# Substitutions in a nanobody against SpoIIID

The target is the bacterial sporulation transcriptional regulator SpoIIID: MHDYIKERTIKIGKYIVETRKTVRVIAKEFGVSKSTVHKDLTERLPNINPELANQVKQILDYHKSIRHLRGGEATRKKYKQSTKKEAVNK

The starting nanobody (VHH), numbered sequentially rather than by an antibody scheme: EVQLVESGGGVVQPGRSLRLSCAASGFSFDLYNLHWVRQAPGKGLEWIGNIDLFGSTNYNPSLKSLVTISRDDSTNTLYLQMNSLRAEDTAIYYCARGPPSDSTDIDSFDSWGKGTLVTVSS

Predicted structure:
């Protein structure tokens, strides 16, 4: 396995654990395909760092579970974000 | 809690060099792209450049020959080396945290330092 792919796999794994973002968002942010992110997290990471892979699996399972609730959750997130709009430009 | 603290600013003479530091805490430093942005008196924000989580840099083309960005993931520190400073380089210099993408969209930066003032004066 190339060192770049191993390093990318570990960094994507740590990033999803810290941020809890979806595979779609992470793929866009890292400049790779969704299938590459999914392969890194579900196929490569378990062979590199099994403990991190278990943490990632919990987050992927969470994302899968909330697809049933997406209308209600989107509304709640929109409400919270509208109250914090002003902080970014100093 | 995410914190970014710039240091190394002050008064310097034209033609001199200066290195700014940005100390990061409260997040996994090695997972983020890090940016330098400056604001001259009475002007808008000017993106200087970034360094991604793999160590690759991009620079504002107008500043490319004058600046070098580096990071030390073992000390959670971002650096800006500035050379051949001019009066127009007088500004408040900010470090900022961005997503892993190569975006230079300042609105995508979610954490900012308070800035350090650099004054280039004879």
């Amino acid at each position: 396995m190339h060192d770049y792919i191993k390093e990318r796999t570990i960094k994507i794994g740590k990033y999803i654990v810290e941020t809890r973002k979806t595979v779609r968002v992470i793929a866009k942010e890292f400049g790779v395909s969704k299938s590459t992110v999914h392969k890194d997290l579900t196929e490569r990471l378990p062979n590199i760092n099994p403990e991190l892979a278990n943490q990632v699996k919990q987050i992927l399972d969470y994302h899968k579970s909330i697809r049933h609730l997406r209308g209600g959750e989107a509304t709640r997130k929109k409400y919270k974000q509208s109250t914090k709009k002003e902080a970014v430009n100093k | 809690e995410v914190q970014l603290v710039e240091s190394g600013g002050g008064v310097v003479q034209p033609g001199r060099s200066l290195r700014l530091s940005c100390a990061a805490s409260g997040f996994s430093f090695d997972l983020y792209n890090l940016h330098w942005v400056r604001q001259a008196p009475g002007k808008g924000l000017e993106w200087i450049g970034n360094i991604d989580l793999f160590g690759s840099t991009n620079y504002n083309p107008s500043l490319k020959s004058l600046v070098t960005i580096s990071r030390d993931d073992s000390t959670n520190t971002l650096y800006l080396q500035m050379n051949s400073l001019r009066a127009e380089d007088t500004a408040i210099y900010y470090c900022a945290r961005g997503p892993p993408s190569d975006s230079t969209d300042i609105d995508s930066f979610d954490s900012w330092g308070k800035g350090t003032l650099v004054t280039v004066s004879s």

All structures here, and all verdicts on whether a change strengthens, weakens or maintains binding, come from computation rather than measurement.

## Step 1: S28K/F54K/P100K

Lysine goes into each binding loop of the nanobody. In CDR1, Ser28 hydrogen-bonds to target Glu18. In CDR2, Phe54 lies against target Tyr4, Glu7, Arg8 and Lys11. In CDR3, Pro100 rests on target Tyr15, Glu29 and Phe30.

Predicted affinity is lower, so the starting sequence remains the working design. The variant cannot be placed reliably on the target. Flexible, charged chains may be poor replacements for two rings that pack against helices.

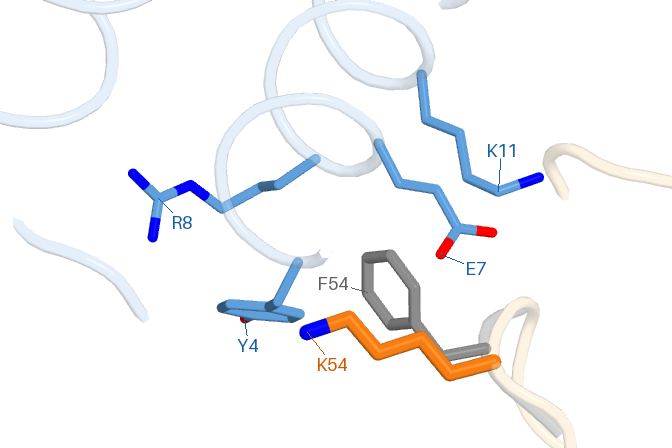
F54K overlaid on the earlier pose, with the old side chain gray, the new one orange, and target Tyr4, Glu7, Arg8 and Lys11 blue. The close-ups each come from a single predicted structure, whose polar contacts are dashed; only those that persist from model to model count as bonds in the text.

## Step 2: L31Y/Y32N/P100F

Binder Leu31, Tyr32 and Pro100 all touch target Tyr15, and Leu31 also meets target Lys11 and Lys14.

The variant has lower predicted affinity and no dependable pose. Larger rings at 31 and 100 might crowd target Tyr15, while asparagine removes an existing aromatic contact.

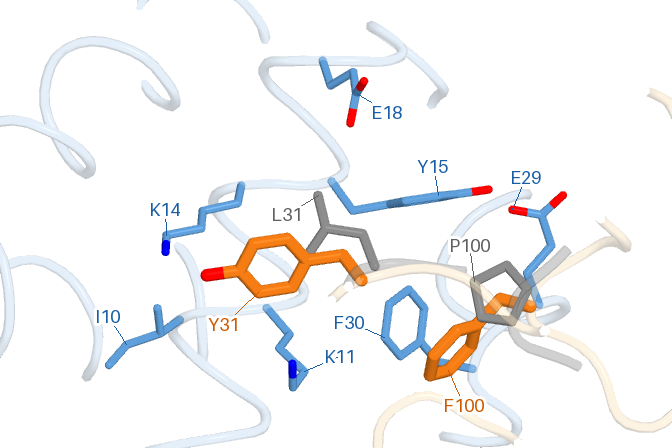
L31Y and P100F on the earlier pose, near target Lys11, Lys14, Tyr15, Glu29 and Phe30.

## Step 3: L31F/S101I/F109I

Binder Leu31 becomes aromatic. Isoleucine replaces Ser101, which shares a backbone hydrogen bond with target Glu29, and Phe109, which only grazes target Val88.

Predicted affinity comes out lower, and the new contacts are uncertain. A ring at 31 may be too bulky, though either CDR3 substitution could contribute.

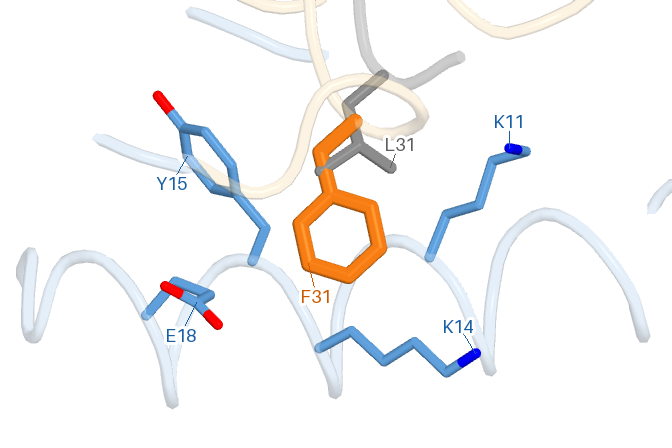
L31F among target Lys11, Lys14, Tyr15 and Glu18.

## Step 4: Y32G/S101T

Binder Tyr32 gives up the ring that lies on target Tyr15, and Ser101, beside target Glu29, gains a methyl group.

Predicted affinity is essentially unchanged, and neither substitution is kept. Gly32 makes no lasting contact, while Thr101 preserves serine's packing and backbone bond. Binder Asp30 switches its salt bridge from target Lys11 to Lys14. The Tyr32 ring seems dispensable here, unless the other changes offset its loss.

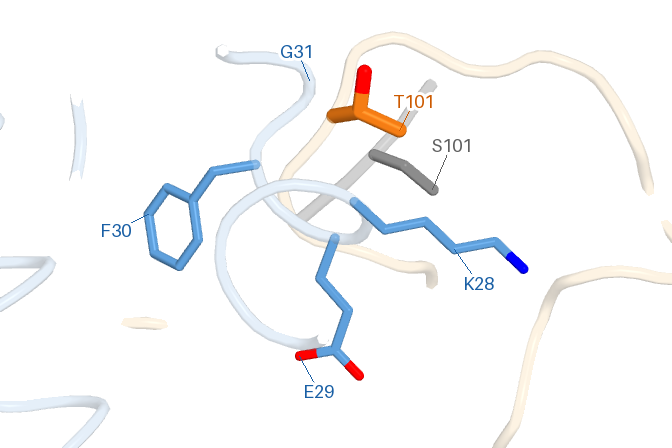
S101T beside target Lys28, Glu29, Phe30 and Gly31.

## Step 5: Y32N/F54Y/P100L

Binder Tyr32 and Pro100, both against target Tyr15, lose their rings, and Phe54 gains a hydroxyl where it meets the helix bearing target Tyr4.

The result is lower predicted affinity, without a trustworthy model of the complex. Losing proline could loosen CDR3, and the hydroxyl may be costly to bury.

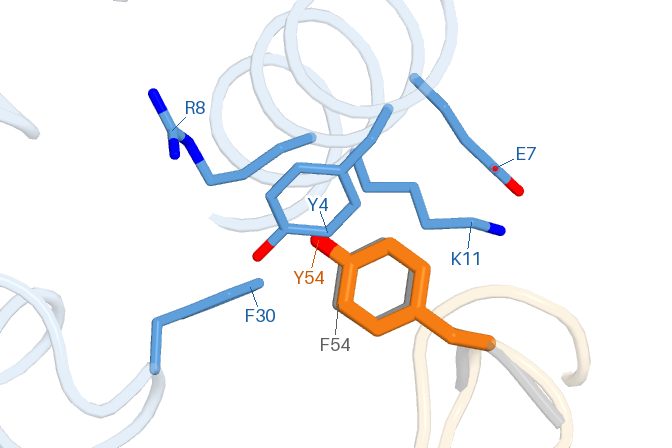
F54Y on the earlier pose, with target Tyr4, Glu7, Arg8, Lys11 and Phe30.

## Step 6: S28T/L31V

Two CDR1 residues become beta-branched: Ser28, which bonds to target Glu18 through backbone and side chain, and Leu31, which sits among target Lys11, Lys14 and Tyr15.

Predicted affinity is much higher, and this becomes the working design. Thr28 keeps the bonds to Glu18 and adds packing against Lys14, while Val31 retains leucine's partners. Binder Asp30 now forms salt bridges with both target lysines. Compact, branched side chains plausibly steady the loop and seat it closer to the helix, but the gain belongs to the pair.

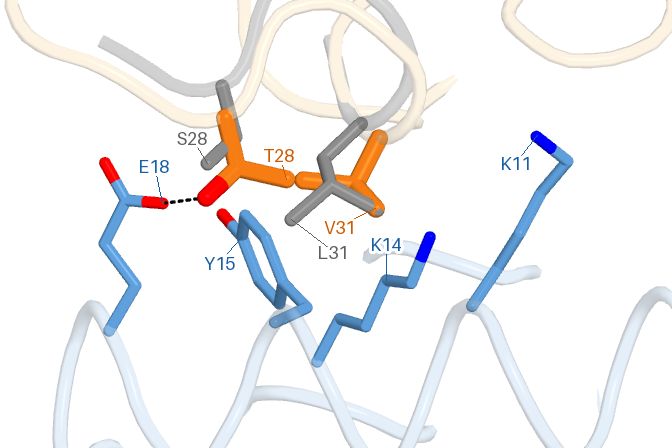
S28T and L31V against target Lys11, Lys14, Tyr15 and Glu18.

## Step 7: T28S/D30E/V31L

Binder Thr28 and Val31, both touching target Lys14, revert to their starting identities. Asp30, which bridges target Lys11 and Lys14, grows by one carbon.

Against the new working design, predicted affinity is much lower, and the binding mode is unclear. Undoing step 6 could account for this, so glutamate's own effect is unknown.

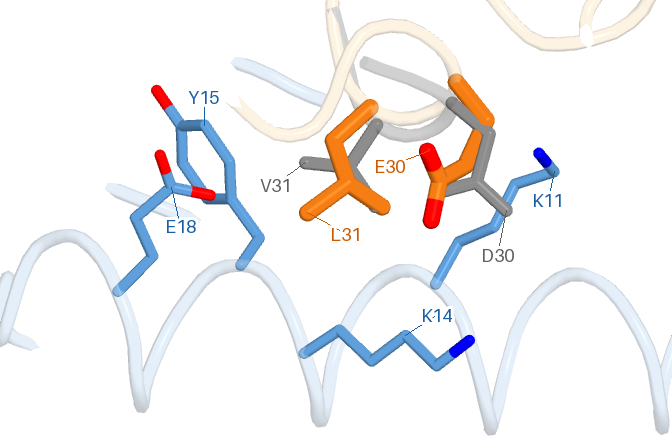
V31L and D30E near target Lys11, Lys14, Tyr15 and Glu18.

## Step 8: Y32N/S101A

Asparagine replaces binder Tyr32 on target Tyr15, and Ser101, against target Glu29, loses its hydroxyl.

This pair gives much lower predicted affinity and no reliable pose. The earlier contacts do not readily explain it, since glycine was tolerated at 32 in step 4 and residue 101 bonds through its backbone.

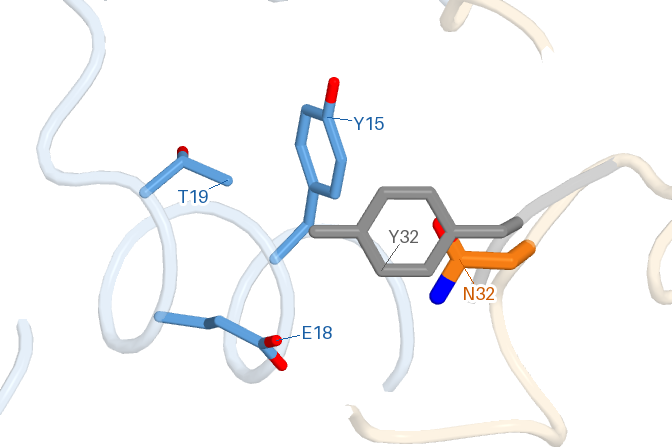
Y32N on the earlier pose, beside target Tyr15, Glu18 and Thr19.

## Step 9: T28S/Y32G/S56N

Binder Thr28 touches target Lys14 and Glu18, Tyr32 touches target Tyr15, and Ser56 has no regular partner.

With all three replaced, predicted affinity is much lower and the interface is unresolved. Removing both a methyl and a ring may leave CDR1 with too little packing.

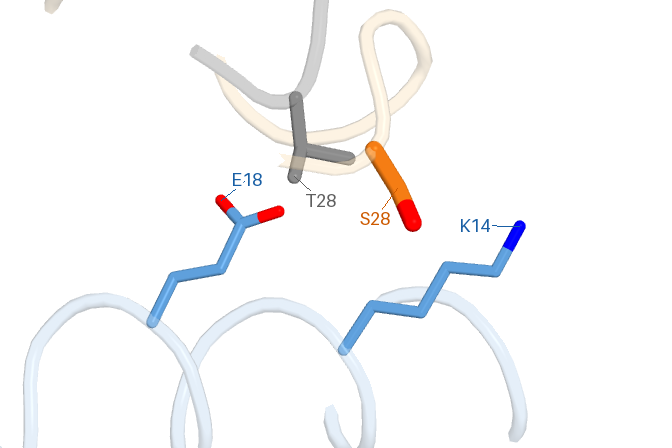
T28S with target Lys14 and Glu18.

## Step 10: Y32R/F54M

Flexible chains replace two binder aromatics: Tyr32, on target Tyr15, and Phe54, on target Tyr4, Glu7, Arg8 and Lys11.

Predicted affinity is far lower, and no convincing pose emerges. Methionine lacks phenylalanine's flat face, and arginine adds positive charge near the target's lysines; either could be responsible.

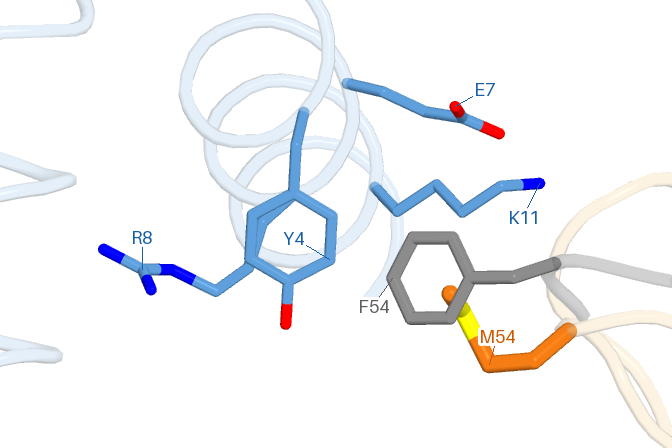
F54M against target Tyr4, Glu7, Arg8 and Lys11.

## Step 11: F27Y/V31W/P100V

Binder Phe27, which brushes target Glu18, gains a hydroxyl. Val31 and Pro100, which share target Tyr15, become tryptophan and valine.

Much lower predicted affinity follows, with the placement in doubt. Tryptophan probably overfills valine's site, and CDR3 may miss proline's rigidity.

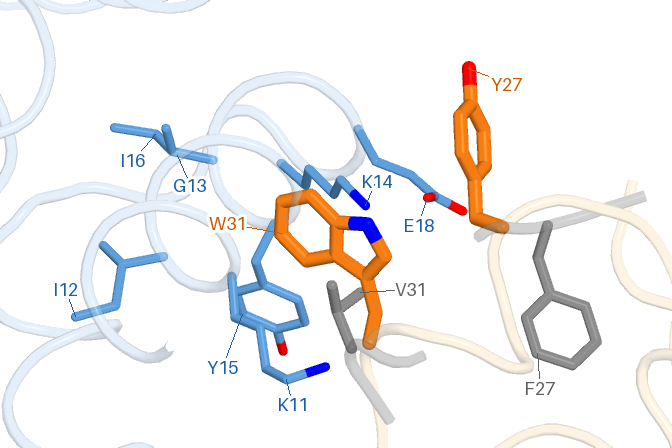
V31W and F27Y on the earlier pose, near target Lys11, Lys14, Tyr15 and Glu18.

## Step 12: T28H/V31E/L53W

Binder Thr28 and Val31, both on target Lys14, change along with Leu53. That leucine contacts target Lys11 and Phe30, and its backbone hydrogen-bonds to Lys11.

The variant's predicted affinity is much lower, and its contacts cannot be assigned. Despite the nearby lysines, glutamate may suit position 31 poorly because the site calls for nonpolar packing. The two new rings could also crowd the interface.

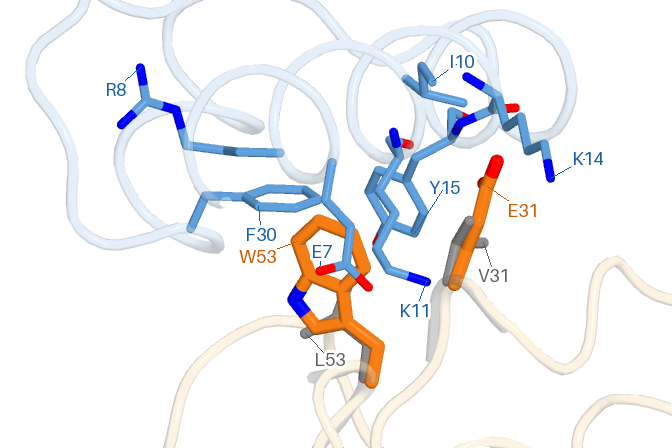
V31E and L53W on the earlier pose, near target Lys11, Lys14, Tyr15 and Phe30.

## Step 13: Y32V/L53E/F54W

Binder Tyr32, on target Tyr15, shrinks. Of the CDR2 residues against target Lys11, Leu53 turns acidic and Phe54 takes a larger ring.

Predicted affinity is far lower, with no settled pose. A carboxylate beside target Phe30 may be unfavorable, and tryptophan may not fit where phenylalanine does.

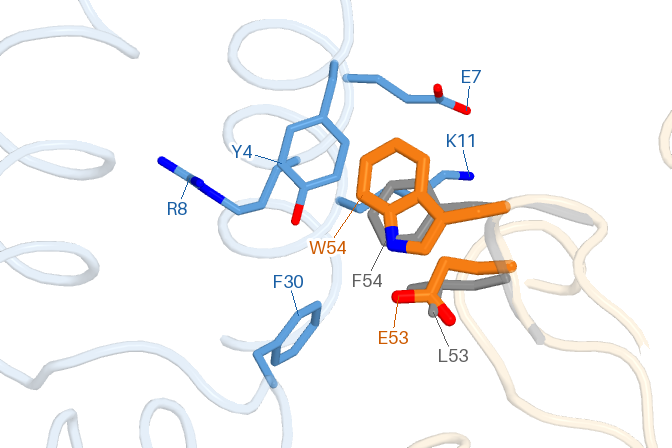
F54W and L53E on the earlier pose, with target Tyr4, Glu7, Arg8, Lys11 and Phe30.

## Step 14: F27K/D30Y/V31W

In CDR1, Phe27 lightly touches target Glu18, Asp30 pairs with target Lys11 and Lys14, and Val31 nestles against those lysines and target Tyr15.

These substitutions leave predicted affinity much lower and the complex poorly defined. Tyrosine cannot form aspartate's salt bridges, which likely compounds the crowding at 31.

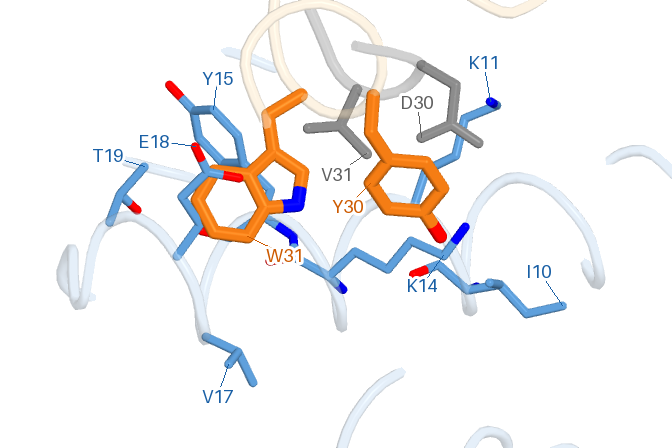
V31W and D30Y on the earlier pose, near target Lys11, Lys14, Tyr15 and Glu18.

## Step 15: V31F/F54Q

Binder Val31 and Phe54 both lean on target Lys11. The first gains a ring and the second loses one.

Predicted affinity is much lower, and the binder's position is uncertain. This fits a preference for a compact residue at 31 and phenylalanine at 54, without separating the two.

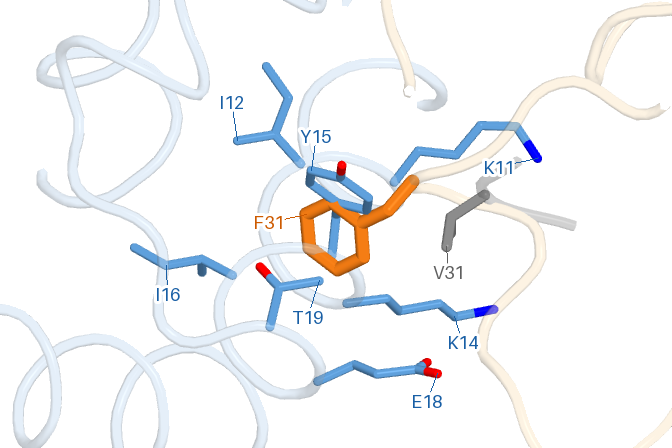
V31F on the earlier pose, among target Lys11, Lys14, Tyr15 and Glu18.

## Step 16: S101T/T104V/D107S

In CDR3, Ser101 contacts target Glu29, whereas Thr104 and Asp107 have no consistent target partner.

Predicted affinity is higher, and all three substitutions enter the working design. Thr101 still rests on Glu29 but lacks the backbone bond, and Val104 and Ser107 make no steady contact. The contacts do not explain the gain; an effect on loop shape is one possibility.

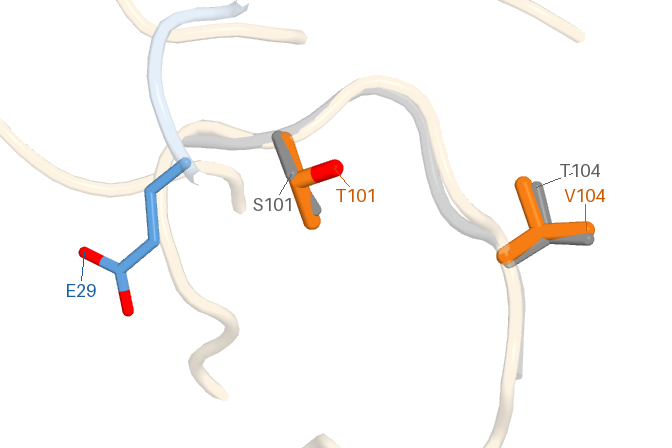
S101T and T104V with target Glu29, the earlier binder overlaid on the new pose.

## Step 17: L53P/N58K/G98S

Proline replaces binder Leu53, which touches target Lys11 and Phe30. Binder Asn58 and Gly98 have no persistent contact with the target.

The trio yields higher predicted affinity and is carried forward. Pro53 keeps only the packing on Lys11, losing the backbone bond and the Phe30 contact, and neither Lys58 nor Ser98 gains a partner. Adding proline and removing glycine both restrict the backbone, so the loops may be better preorganized.

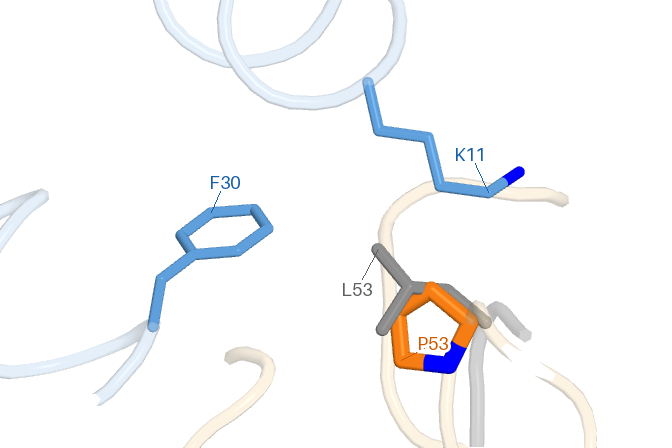
L53P beside target Lys11 and Phe30.

## Step 18: Y32A/F54N

By now binder Tyr32 lies against target Tyr15 and Glu18 and hydrogen-bonds to the latter. Phe54 still covers target Tyr4, Glu7, Arg8 and Lys11.

Without these rings, predicted affinity is much lower and no credible pose is found. Alanine and asparagine are probably too small to cover the same surface.

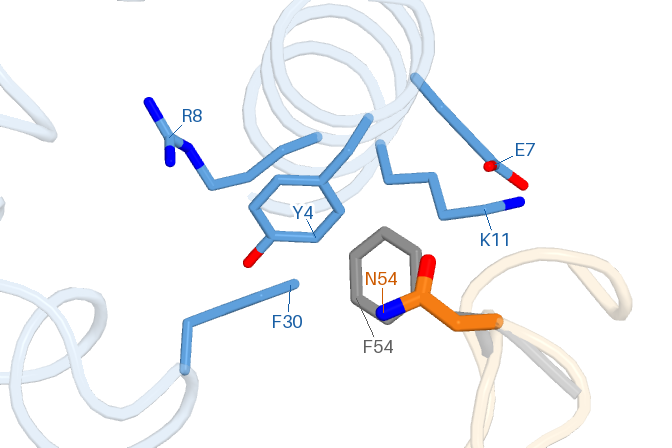
F54N on the earlier pose, with target Tyr4, Glu7, Arg8, Lys11 and Phe30.

## Step 19: T28S/K58N

Two binder residues revert: Thr28, which contacts target Lys14 and Glu18, and Lys58, which has no steady partner.

Predicted affinity is lower, so the working design stands. Ser28 keeps the hydrogen bonds to Glu18 but no longer packs against Lys14. That suggests threonine's methyl matters, although K58N may share the responsibility.

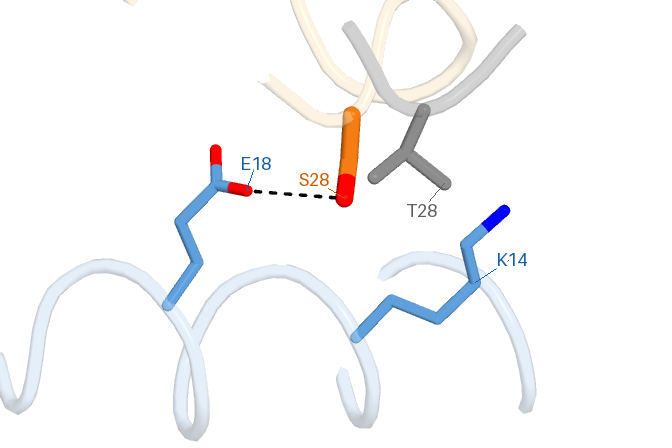
T28S next to target Lys14 and Glu18.

## The final design

The best design is that of step 17, S28T/L31V/L53P/N58K/G98S/S101T/T104V/D107S, with much higher predicted affinity than the start and a confidently modelled interface.

Its sequence: EVQLVESGGGVVQPGRSLRLSCAASGFTFDVYNLHWVRQAPGKGLEWIGNIDPFGSTKYNPSLKSLVTISRDDSTNTLYLQMNSLRAEDTAIYYCARSPPTDSVDISSFDSWGKGTLVTVSS

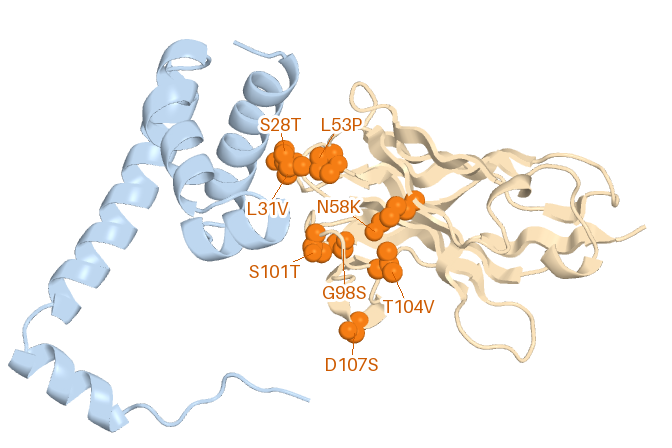
The final complex, with the target pale blue, the binder pale orange and side chains that differ from the start as orange spheres.

## What SpoIIID wants from a binder

The predictions favor a compact CDR1 fitted to the helical face formed by target Lys11, Lys14, Tyr15 and Glu18. Binder Thr28 offers hydrogen bonds to the glutamate and packing against Lys14, Asp30 pairs with both lysines, and Val31 supplies a small nonpolar contact. Binder Tyr32 engages target Tyr15 and Glu18 in the final model, although one early variant tolerates its loss.

Elsewhere, the models favor binder Phe54 across target Tyr4, Glu7, Arg8 and Lys11, with Pro53 beside it. In CDR3, Pro99 meets target Glu29, and Pro100 covers target Tyr15, Glu29 and Phe30. Every variant replacing Phe54 or Pro100 has lower predicted affinity. Residues without direct contacts also deserve attention, since two predicted gains include them.

The predictions argue against bulky or acidic residues at binder position 31, losing the charge at 30, and trading away Thr28, Phe54 or Pro100. Because every step combines substitutions, these preferences for individual positions remain inferences.